# Varying a nanobody against a DUF1508 protein

The starting design is a nanobody (VHH) that sits against the helices and loops of a DUF1508 domain-containing protein from Spirochaetota. All structures and binding outcomes here are computed, not measured.

Target: MPGKFVITKTPKGFFRFSLQAANYQTVLTSKNYSSLATCRDGVETIKKNALAPVEDQTVKNTEALKYPKYEVYFDTAGKYRYRLLASNGQNVAMAEDGYATKSGCLNGIDAISRAAVDATVDESALEQ

Starting nanobody: QVQLVESGGGLVQPGGSLRLSCAASGFTFSDYIMNWVRQPPGKGLEWVSGILPKVSYKTYADSVEGRFTIIRDNDKKMVYLQMTSLKTEDTAVYYCARYRLYSRSYSRKHEGQGTQVTVSS

Backbone model:
Amino acid sequence: MPGKFVITKTPKGFFRFSLQAANYQTVLTSKNYSSLATCRDGVETIKKNALAPVEDQTVKNTEALKYPKYEVYFDTAGKYRYRLLASNGQNVAMAEDGYATKSGCLNGIDAISRAAVDATVDESALEQ
Amino acid sequence: QVQLVESGGGLVQPGGSLRLSCAASGFTFSDYIMNWVRQPPGKGLEWVSGILPKVSYKTYADSVEGRFTIIRDNDKKMVYLQMTSLKTEDTAVYYCARYRLYSRSYSRKHEGQGTQVTVSS
């Protein structure tokens, strides 16, 4: 089932998106964008790169991958986390939270791929 | 036992075309995201293209978009890579993979021996 991107405005006036799976769980959250236009471009960047390869930085002697890619790394709490890097090396989105296991983290990336590619974009929160 | 067998590589001139094939067995093929990855001479692995079990959902690396087409046949358990307008930079060993490209140390990044594509005048 396709997911849904949800674009919202923060209290400070920035735009951001999240990607919800069909069960309404958030699997990805974006950085802040200064404009709606750049936020929408970010959504398209996620769709374009949803199937990008994974560089697992949690193992020894990891071979560096070219962009675009997901990176799996240990966060400051020691949990597995991912971020998506675009073709220009920019971090465009990351996991909302860390995962206790690598398999959970990798499954989260697969959930992004299944949800994002044909997802709709919901901007209704902006039309108050 | 999982097997992925790549074929269809060869020597072509710049501007040429090739079609790579990947025959899959030993797993529920229709459950997996399938990918092409490549390793140019002396360089690391790079992702080329991916396709979801629902074949309408596919994406490409910027360097190949518009030139390569990934194709999937769930009934035959086949993945293909149709390559056109080949460049010398496309010279590499090409692998199909059941998951996204992972680091070399992760056992799932490529399970086949690959197929060599050489683009040279």
């Amino acid at each position: 089932m396709p997911g849904k991107f949800v674009i919202t405005k923060t209290p400070k006036g920035f735009f951001r998106f999240s990607l919800q799976a069909a069960n309404y769980q958030t699997v990805l959250t974006s950085k802040n964008y200064s404009s709606l236009a750049t936020c929408r471009d970010g959504v398209e960047t996620i769709k374009k790169n949803a199937l990008a390869p994974v560089e697992d930085q949690t193992v020894k002697n990891t071979e560096a991958l070219k962009y675009p890619k997901y990176e799996v790394y240990f966060d400051t709490a020691g949990k597995y986390r991912y971020r998506l890097l675009a073709s220009n090396g920019q971090n465009v989105a990351m996991a909302e939270d860390g995962y206790a296991t690598k398999s959970g983290c990798l499954n989260g990336i697969d959930a992004i791929s299944r949800a994002a590619v044909d997802a709709t974009v919901d901007e209704s929160a902006l039309e108050q | 036992q999982v097997q992925l067998v790549e074929s269809g590589g060869g020597l072509v001139q710049p501007g040429g075309s090739l079609r790579l094939s990947c025959a899959a067995s030993g797993f529920t093929f229709s459950d997996y995201i399938m990918n092409w990855v490549r390793q140019p001479p002396g360089k690391g692995l790079e992702w080329v293209s991916g396709i979801l079990p629902k074949v309408s959902y596919k994406t490409y690396a910027d360097s190949v978009e518009g030139r390569f087409t990934i194709i999937r046949d769930n009934d035959k358990k086949m993945v293909y890579l149709q390559m056109t307008s080949l460049k010398t930079e496309d010279t590499a060993v090409y692998y199909c993979a059941r998951y996204r490209l992972y680091s070399r140390s992760y056992s799932r990044k490529h399970e086949g021996q690959g197929t060599q594509v050489t683009v040279s005048s």

Numbering runs sequentially along each chain, not by an antibody scheme. Residues belong to the binder unless marked as the target's.

I33, W47 and L52 gather around target L51, while Y57 lies against target V117 and D118. D62 and E65 form salt bridges with target K48, as E46 does with target K66. R100, L101 and Y102 meet the region around target V54.

## Round 1: Y102->Q and R104->K

Predicted affinity for the Y102->Q, R104->K variant goes down. Y102 rests against target V54 and L106, whereas R104 has no lasting partner. The variant cannot be placed reliably. Lost aromatic packing is a plausible cause, though the mutations are not separated.

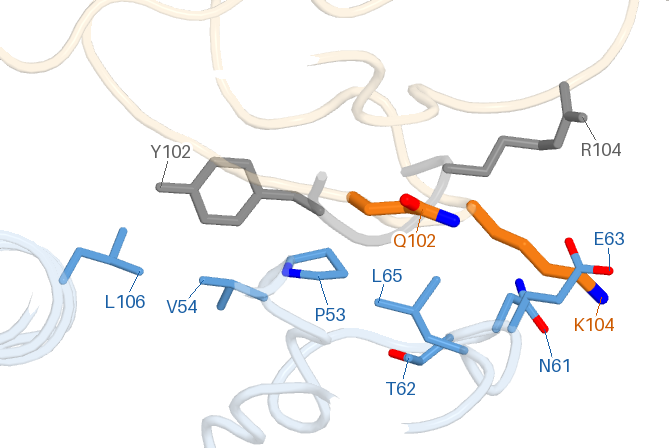
Y102->Q and R104->K near target V54, L65 and L106, with old side chains gray, new ones orange and target residues blue. In every panel, a dashed line is a polar contact in that particular model; a bond that most other predictions lack is treated as absent in the text.

## Round 2: I51->W and Y57->D

The I51->W, Y57->D form is predicted to grip the target less tightly, and its placement is uncertain. I51 only grazes target L51, while Y57 hydrogen-bonds to target D118. Aspartate may repel that carboxylate, or tryptophan may be too bulky.

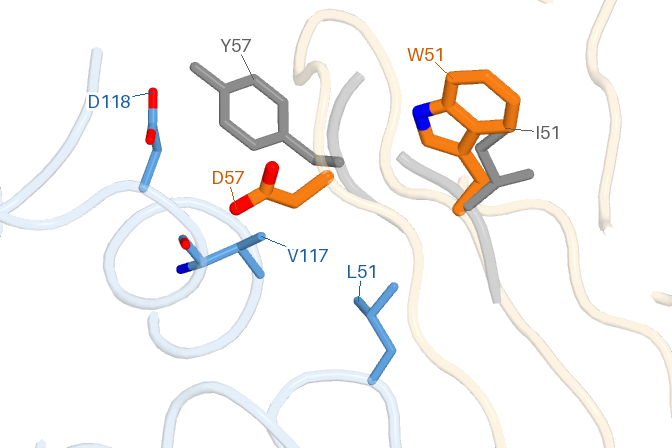
I51->W and Y57->D laid onto the earlier pose, near target L51, V117 and D118.

## Round 3: R100->L

With R100->L, predicted affinity falls steeply. In the starting pose, R100 forms a salt bridge with target D110 and hydrogen-bonds to target S113 and the backbone of target A50 and A52. Leucine's side chain can do none of this, which may be why no dependable pose emerges.

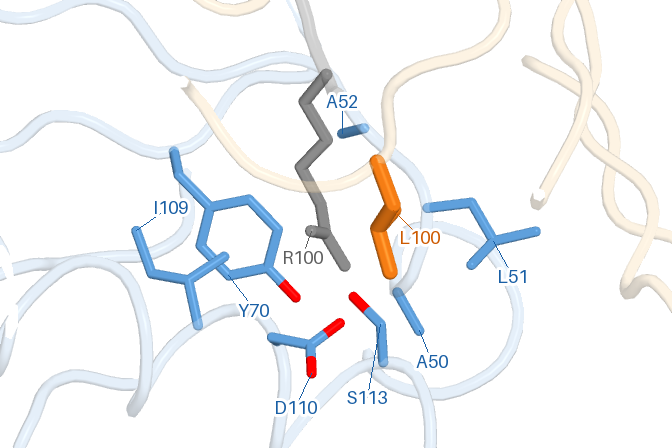
R100->L near target A50, A52, D110 and S113.

## Round 4: L52->E and Y102->S

Modelling says L52->E with Y102->S greatly weakens the interface, leaving its geometry unresolved. Glutamate puts a charge where L52 covers the nonpolar target L51 and V117, and serine removes the ring beside target V54 and L106. Either could be costly.

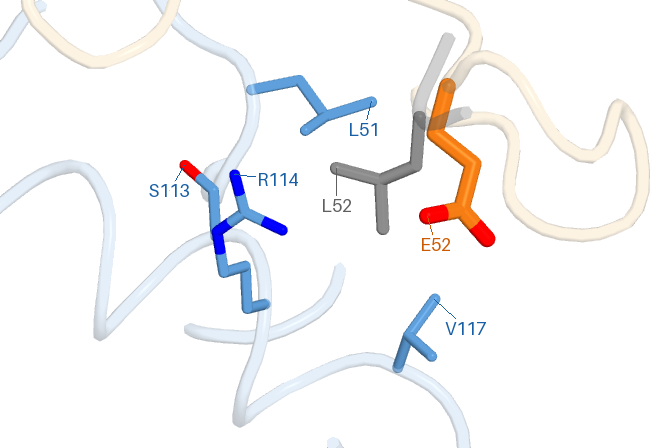
L52->E near target L51, S113, R114 and V117.

## Round 5: K58->I and T59->W

K58->I with T59->W is a probable impairment to predicted binding. K58 has no persistent contact, but T59 lies against target K48, where tryptophan might crowd the salt bridges. Without a reliable pose, this is conjecture. The starting design remains the running best.

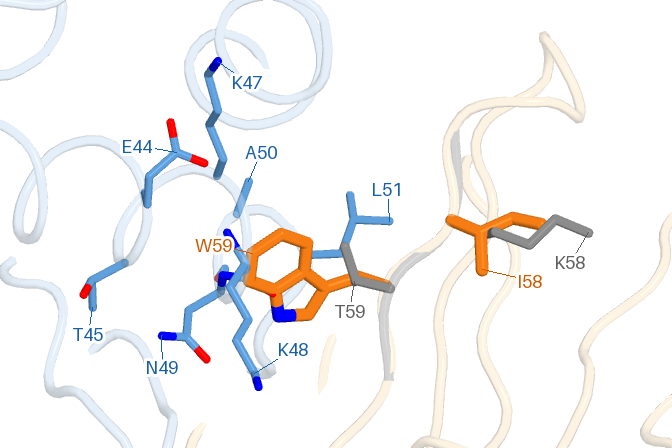
K58->I and T59->W laid onto the earlier pose, near target K47, K48 and L51.

## Round 6: V55->T and Y57->F

Predicted affinity for the V55->T, Y57->F variant goes up, making it the running best. T55 brushes target V117, where valine had no steady contact. F57 gives up the hydrogen bond to target D118 and settles against the nonpolar target L51 and V117.

The binder also shifts. L45 gains a backbone hydrogen bond with target K66, L101 meets target D110, and R100 leaves target A50 and L51. Neither mutation can be credited alone.

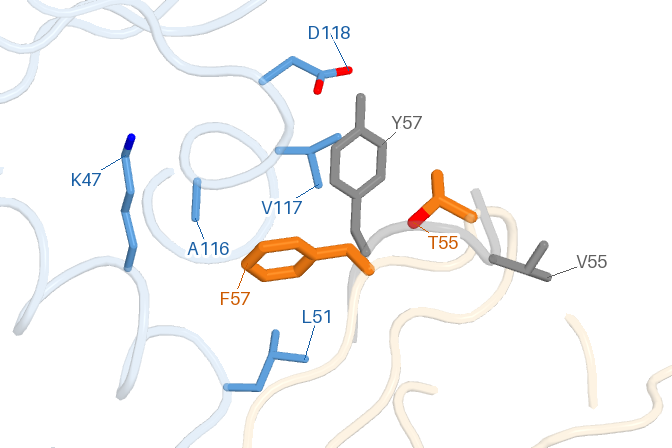
V55->T and Y57->F near target L51, V117 and D118.

## Round 7: L101->Y

The L101->Y form is expected to grip about as tightly and is not kept. Leucine touches target N107 and D110, while tyrosine, in a shifted pose, touches target V54 and L106. R100 regains hydrogen bonds to the target backbone as L45 loses its own, suggesting an even trade.

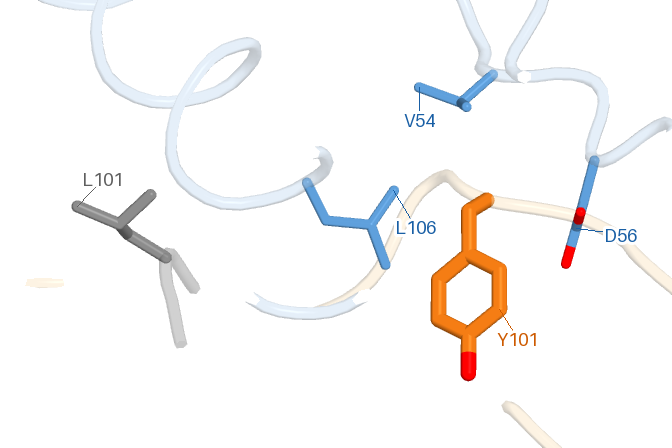
L101->Y overlaid in the new pose, near target V54, D56 and L106.

## Round 8: Y99->A and Y102->N

When Y99->A and Y102->N modify the binder, computed affinity falls. The tyrosines only skim target V54 and N107, respectively, and their replacements hold no contact. L45 loses its bond to target K66 and L101 leaves target D110, so the rings may support the interface indirectly.

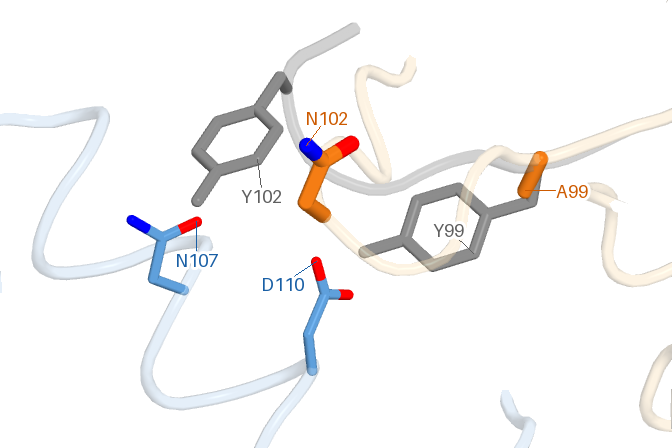
Y99->A and Y102->N overlaid in the new pose, near target N107 and D110.

## Round 9: I51->F and Y106->F

Modelling says I51->F with Y106->F leaves the interface about as strong, and neither is carried forward. Position 51 still grazes target L51. The ring at 106 moves from target P53 to target V54 and L106, apparently exchanging comparable nonpolar contacts.

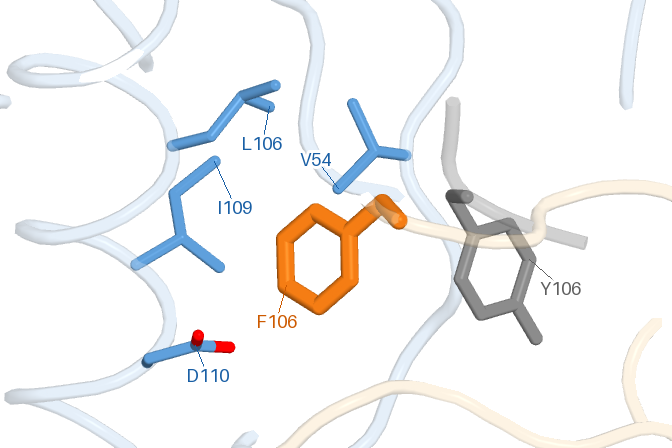
Y106->F overlaid in the new pose, near target V54, L106 and I109.

## Round 10: Y106->W

Y106->W is a probable wash for predicted binding, and the running best stands. Tyrosine rests on target P53, while tryptophan finds no lasting partner. The pose shifts, and gains such as I33 meeting target L51 may offset losses such as F57 leaving it.

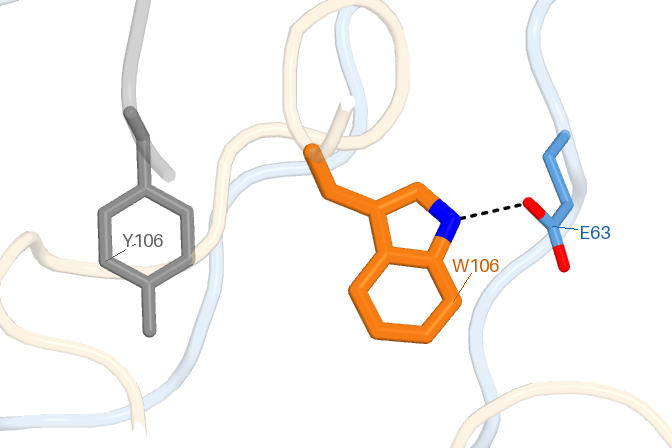
Y106->W overlaid in the new pose, near target E63.

## Round 11: Y102->L

Predicted affinity for the Y102->L variant goes down. Tyrosine skims target N107, and leucine, in a shifted pose, skims target P53, V54 and L65. Such light contacts do not explain the loss, but this single mutation shows that leucine is no substitute for the tyrosine.

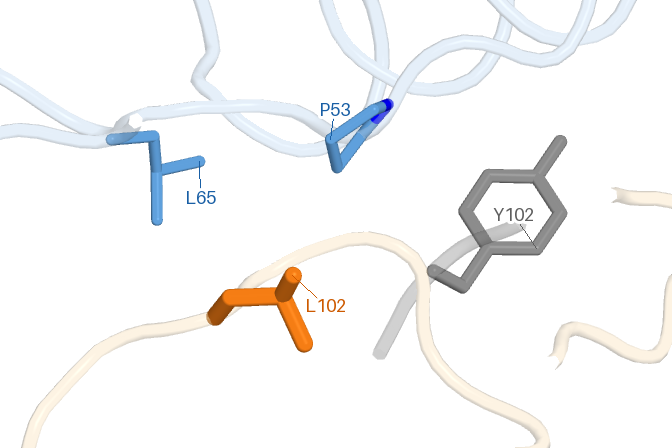
Y102->L overlaid in the new pose, near target P53 and L65.

## Round 12: L52->Q

The L52->Q form is predicted to hold the target less tightly. Glutamine keeps leucine's contacts with target L51 and V117 and adds a hydrogen bond to the backbone of target S113. That bond probably fails to repay the cost of stripping water from an amide at a nonpolar patch.

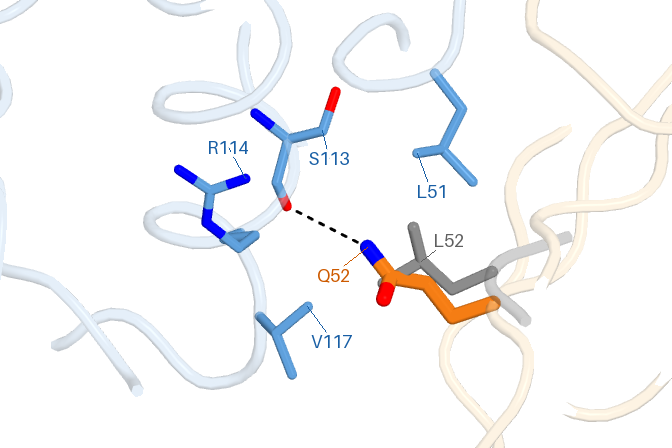
L52->Q near target L51, S113 and V117.

## Round 13: R100->G

With R100->G, predicted affinity rises, giving a new running best. Unlike in round 3, the arginine being replaced has no steady target contact, and glycine makes none either. Elsewhere, I33 meets target L51 and R114, and the D31 backbone hydrogen-bonds to target R114, although F57 leaves target L51 and L101 leaves target D110. Removing a bulky, idle side chain may let its neighbors settle.

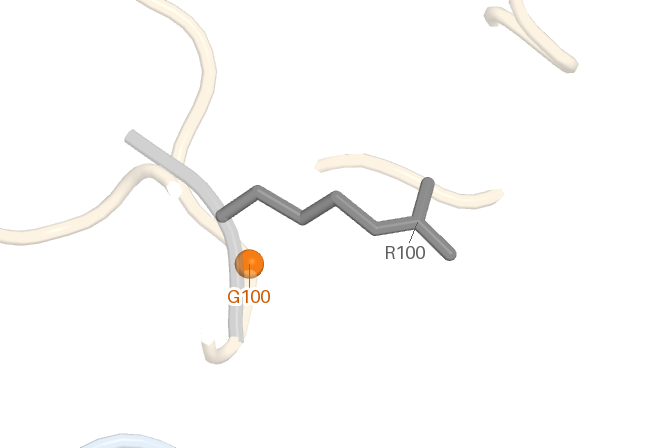
R100->G, with no target residue close enough to draw.

## Round 14: F57->N and Y106->W

Modelling says F57->N with Y106->W strengthens the interface, and both join the running best. F57 merely leans on target D118, whereas asparagine adds a hydrogen bond. W106 trades tyrosine's contact with target P53 for target L65 and pairs its backbone with that of target V54. Y106->W alone is neutral in round 10, but the background has changed, so either mutation may contribute.

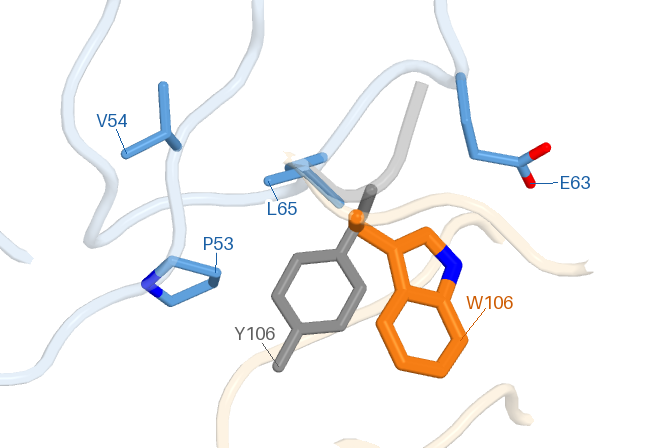
Y106->W near target P53, V54, E63 and L65.

## Round 15: G50->M

G50->M is a probable severe impairment to predicted binding. Glycine lies just within reach of target L51, and the variant has no credible pose. Methionine likely intrudes on the space that target L51 occupies.

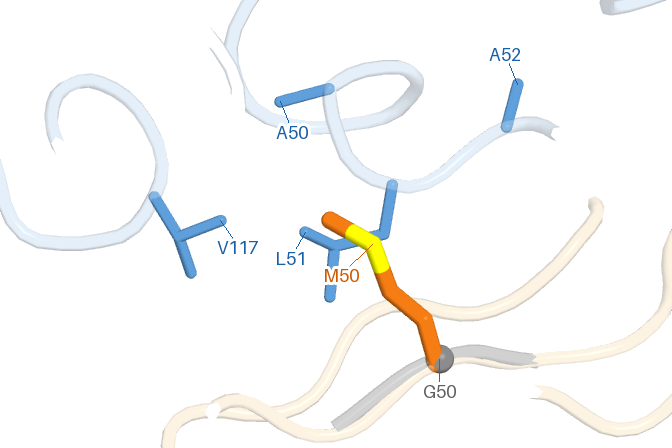
G50->M laid onto the earlier pose, near target A50, L51 and A52.

## Round 16: L101->Y and R104->T

Predicted affinity for the L101->Y, R104->T variant goes down. L101 touches target L106 and N107. R104 now lies along target V54 and I109 and hydrogen-bonds to target S113 and the backbone of target A52, much as R100 does at the start. Neither replacement holds a contact. Round 7 casts suspicion on R104->T, though in a different background.

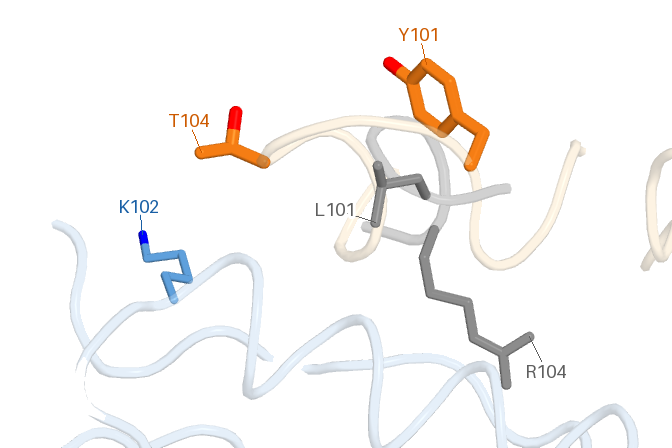
L101->Y and R104->T overlaid in the new pose, near target K102.

## Round 17: T59->E

The T59->E form is predicted to grip far less tightly and cannot be placed with confidence. T59 fits against target K48 and V117. Glutamate might seem suited to the lysine, but D62 and E65 already pair with it. As in round 5, a larger side chain may not fit, and this one adds charge beside a valine.

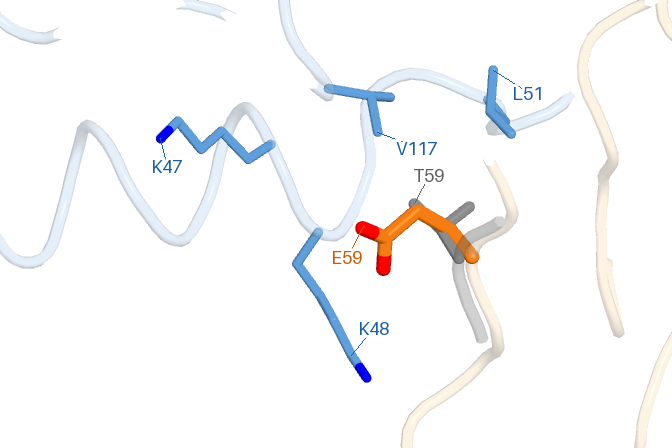
T59->E near target K48, L51 and V117.

## The final design

The best design overall comes from round 14 and differs from the start by V55->T, Y57->N, R100->G and Y106->W. Its predicted binding is far better than the start's, with moderate confidence in the modelled interface.

Final nanobody: QVQLVESGGGLVQPGGSLRLSCAASGFTFSDYIMNWVRQPPGKGLEWVSGILPKTSNKTYADSVEGRFTIIRDNDKKMVYLQMTSLKTEDTAVYYCARYGLYSRSWSRKHEGQGTQVTVSS

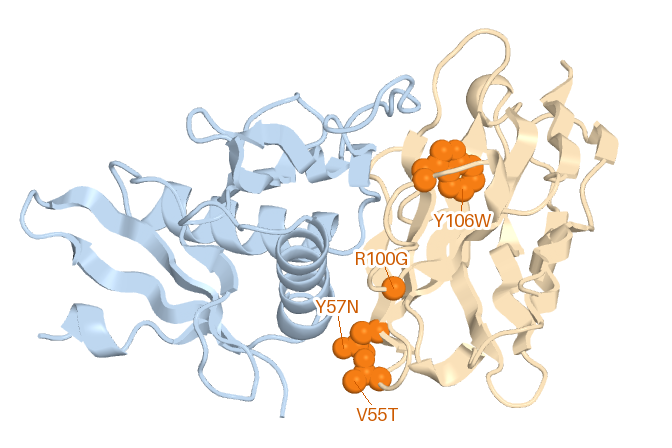
The final complex, with the target pale blue, the binder pale orange and side chains that differ from the start as orange spheres.

## What this target wants from a binder

The predictions favor a nonpolar cradle for target L51, built from I33, W47 and L52, with small residues at 50 and 59. Polar partners surround it: acidic D62 and E65 for target K48, basic R108 for target E63, and a neutral hydrogen-bond donor at 57 for target D118. L45 and W106 cover target L65 while bonding to the target backbone.

They also favor an arginine reaching target A52 and S113, supplied in the final design by position 104 with glycine at 100, and they prefer tyrosine at 102. The changes to avoid are polar residues at 52, bulk at 50, glutamate at 59 and removal of an engaged arginine. Aspartate at 57 and tryptophan at 59 are suspect too, though each is tested only alongside another mutation.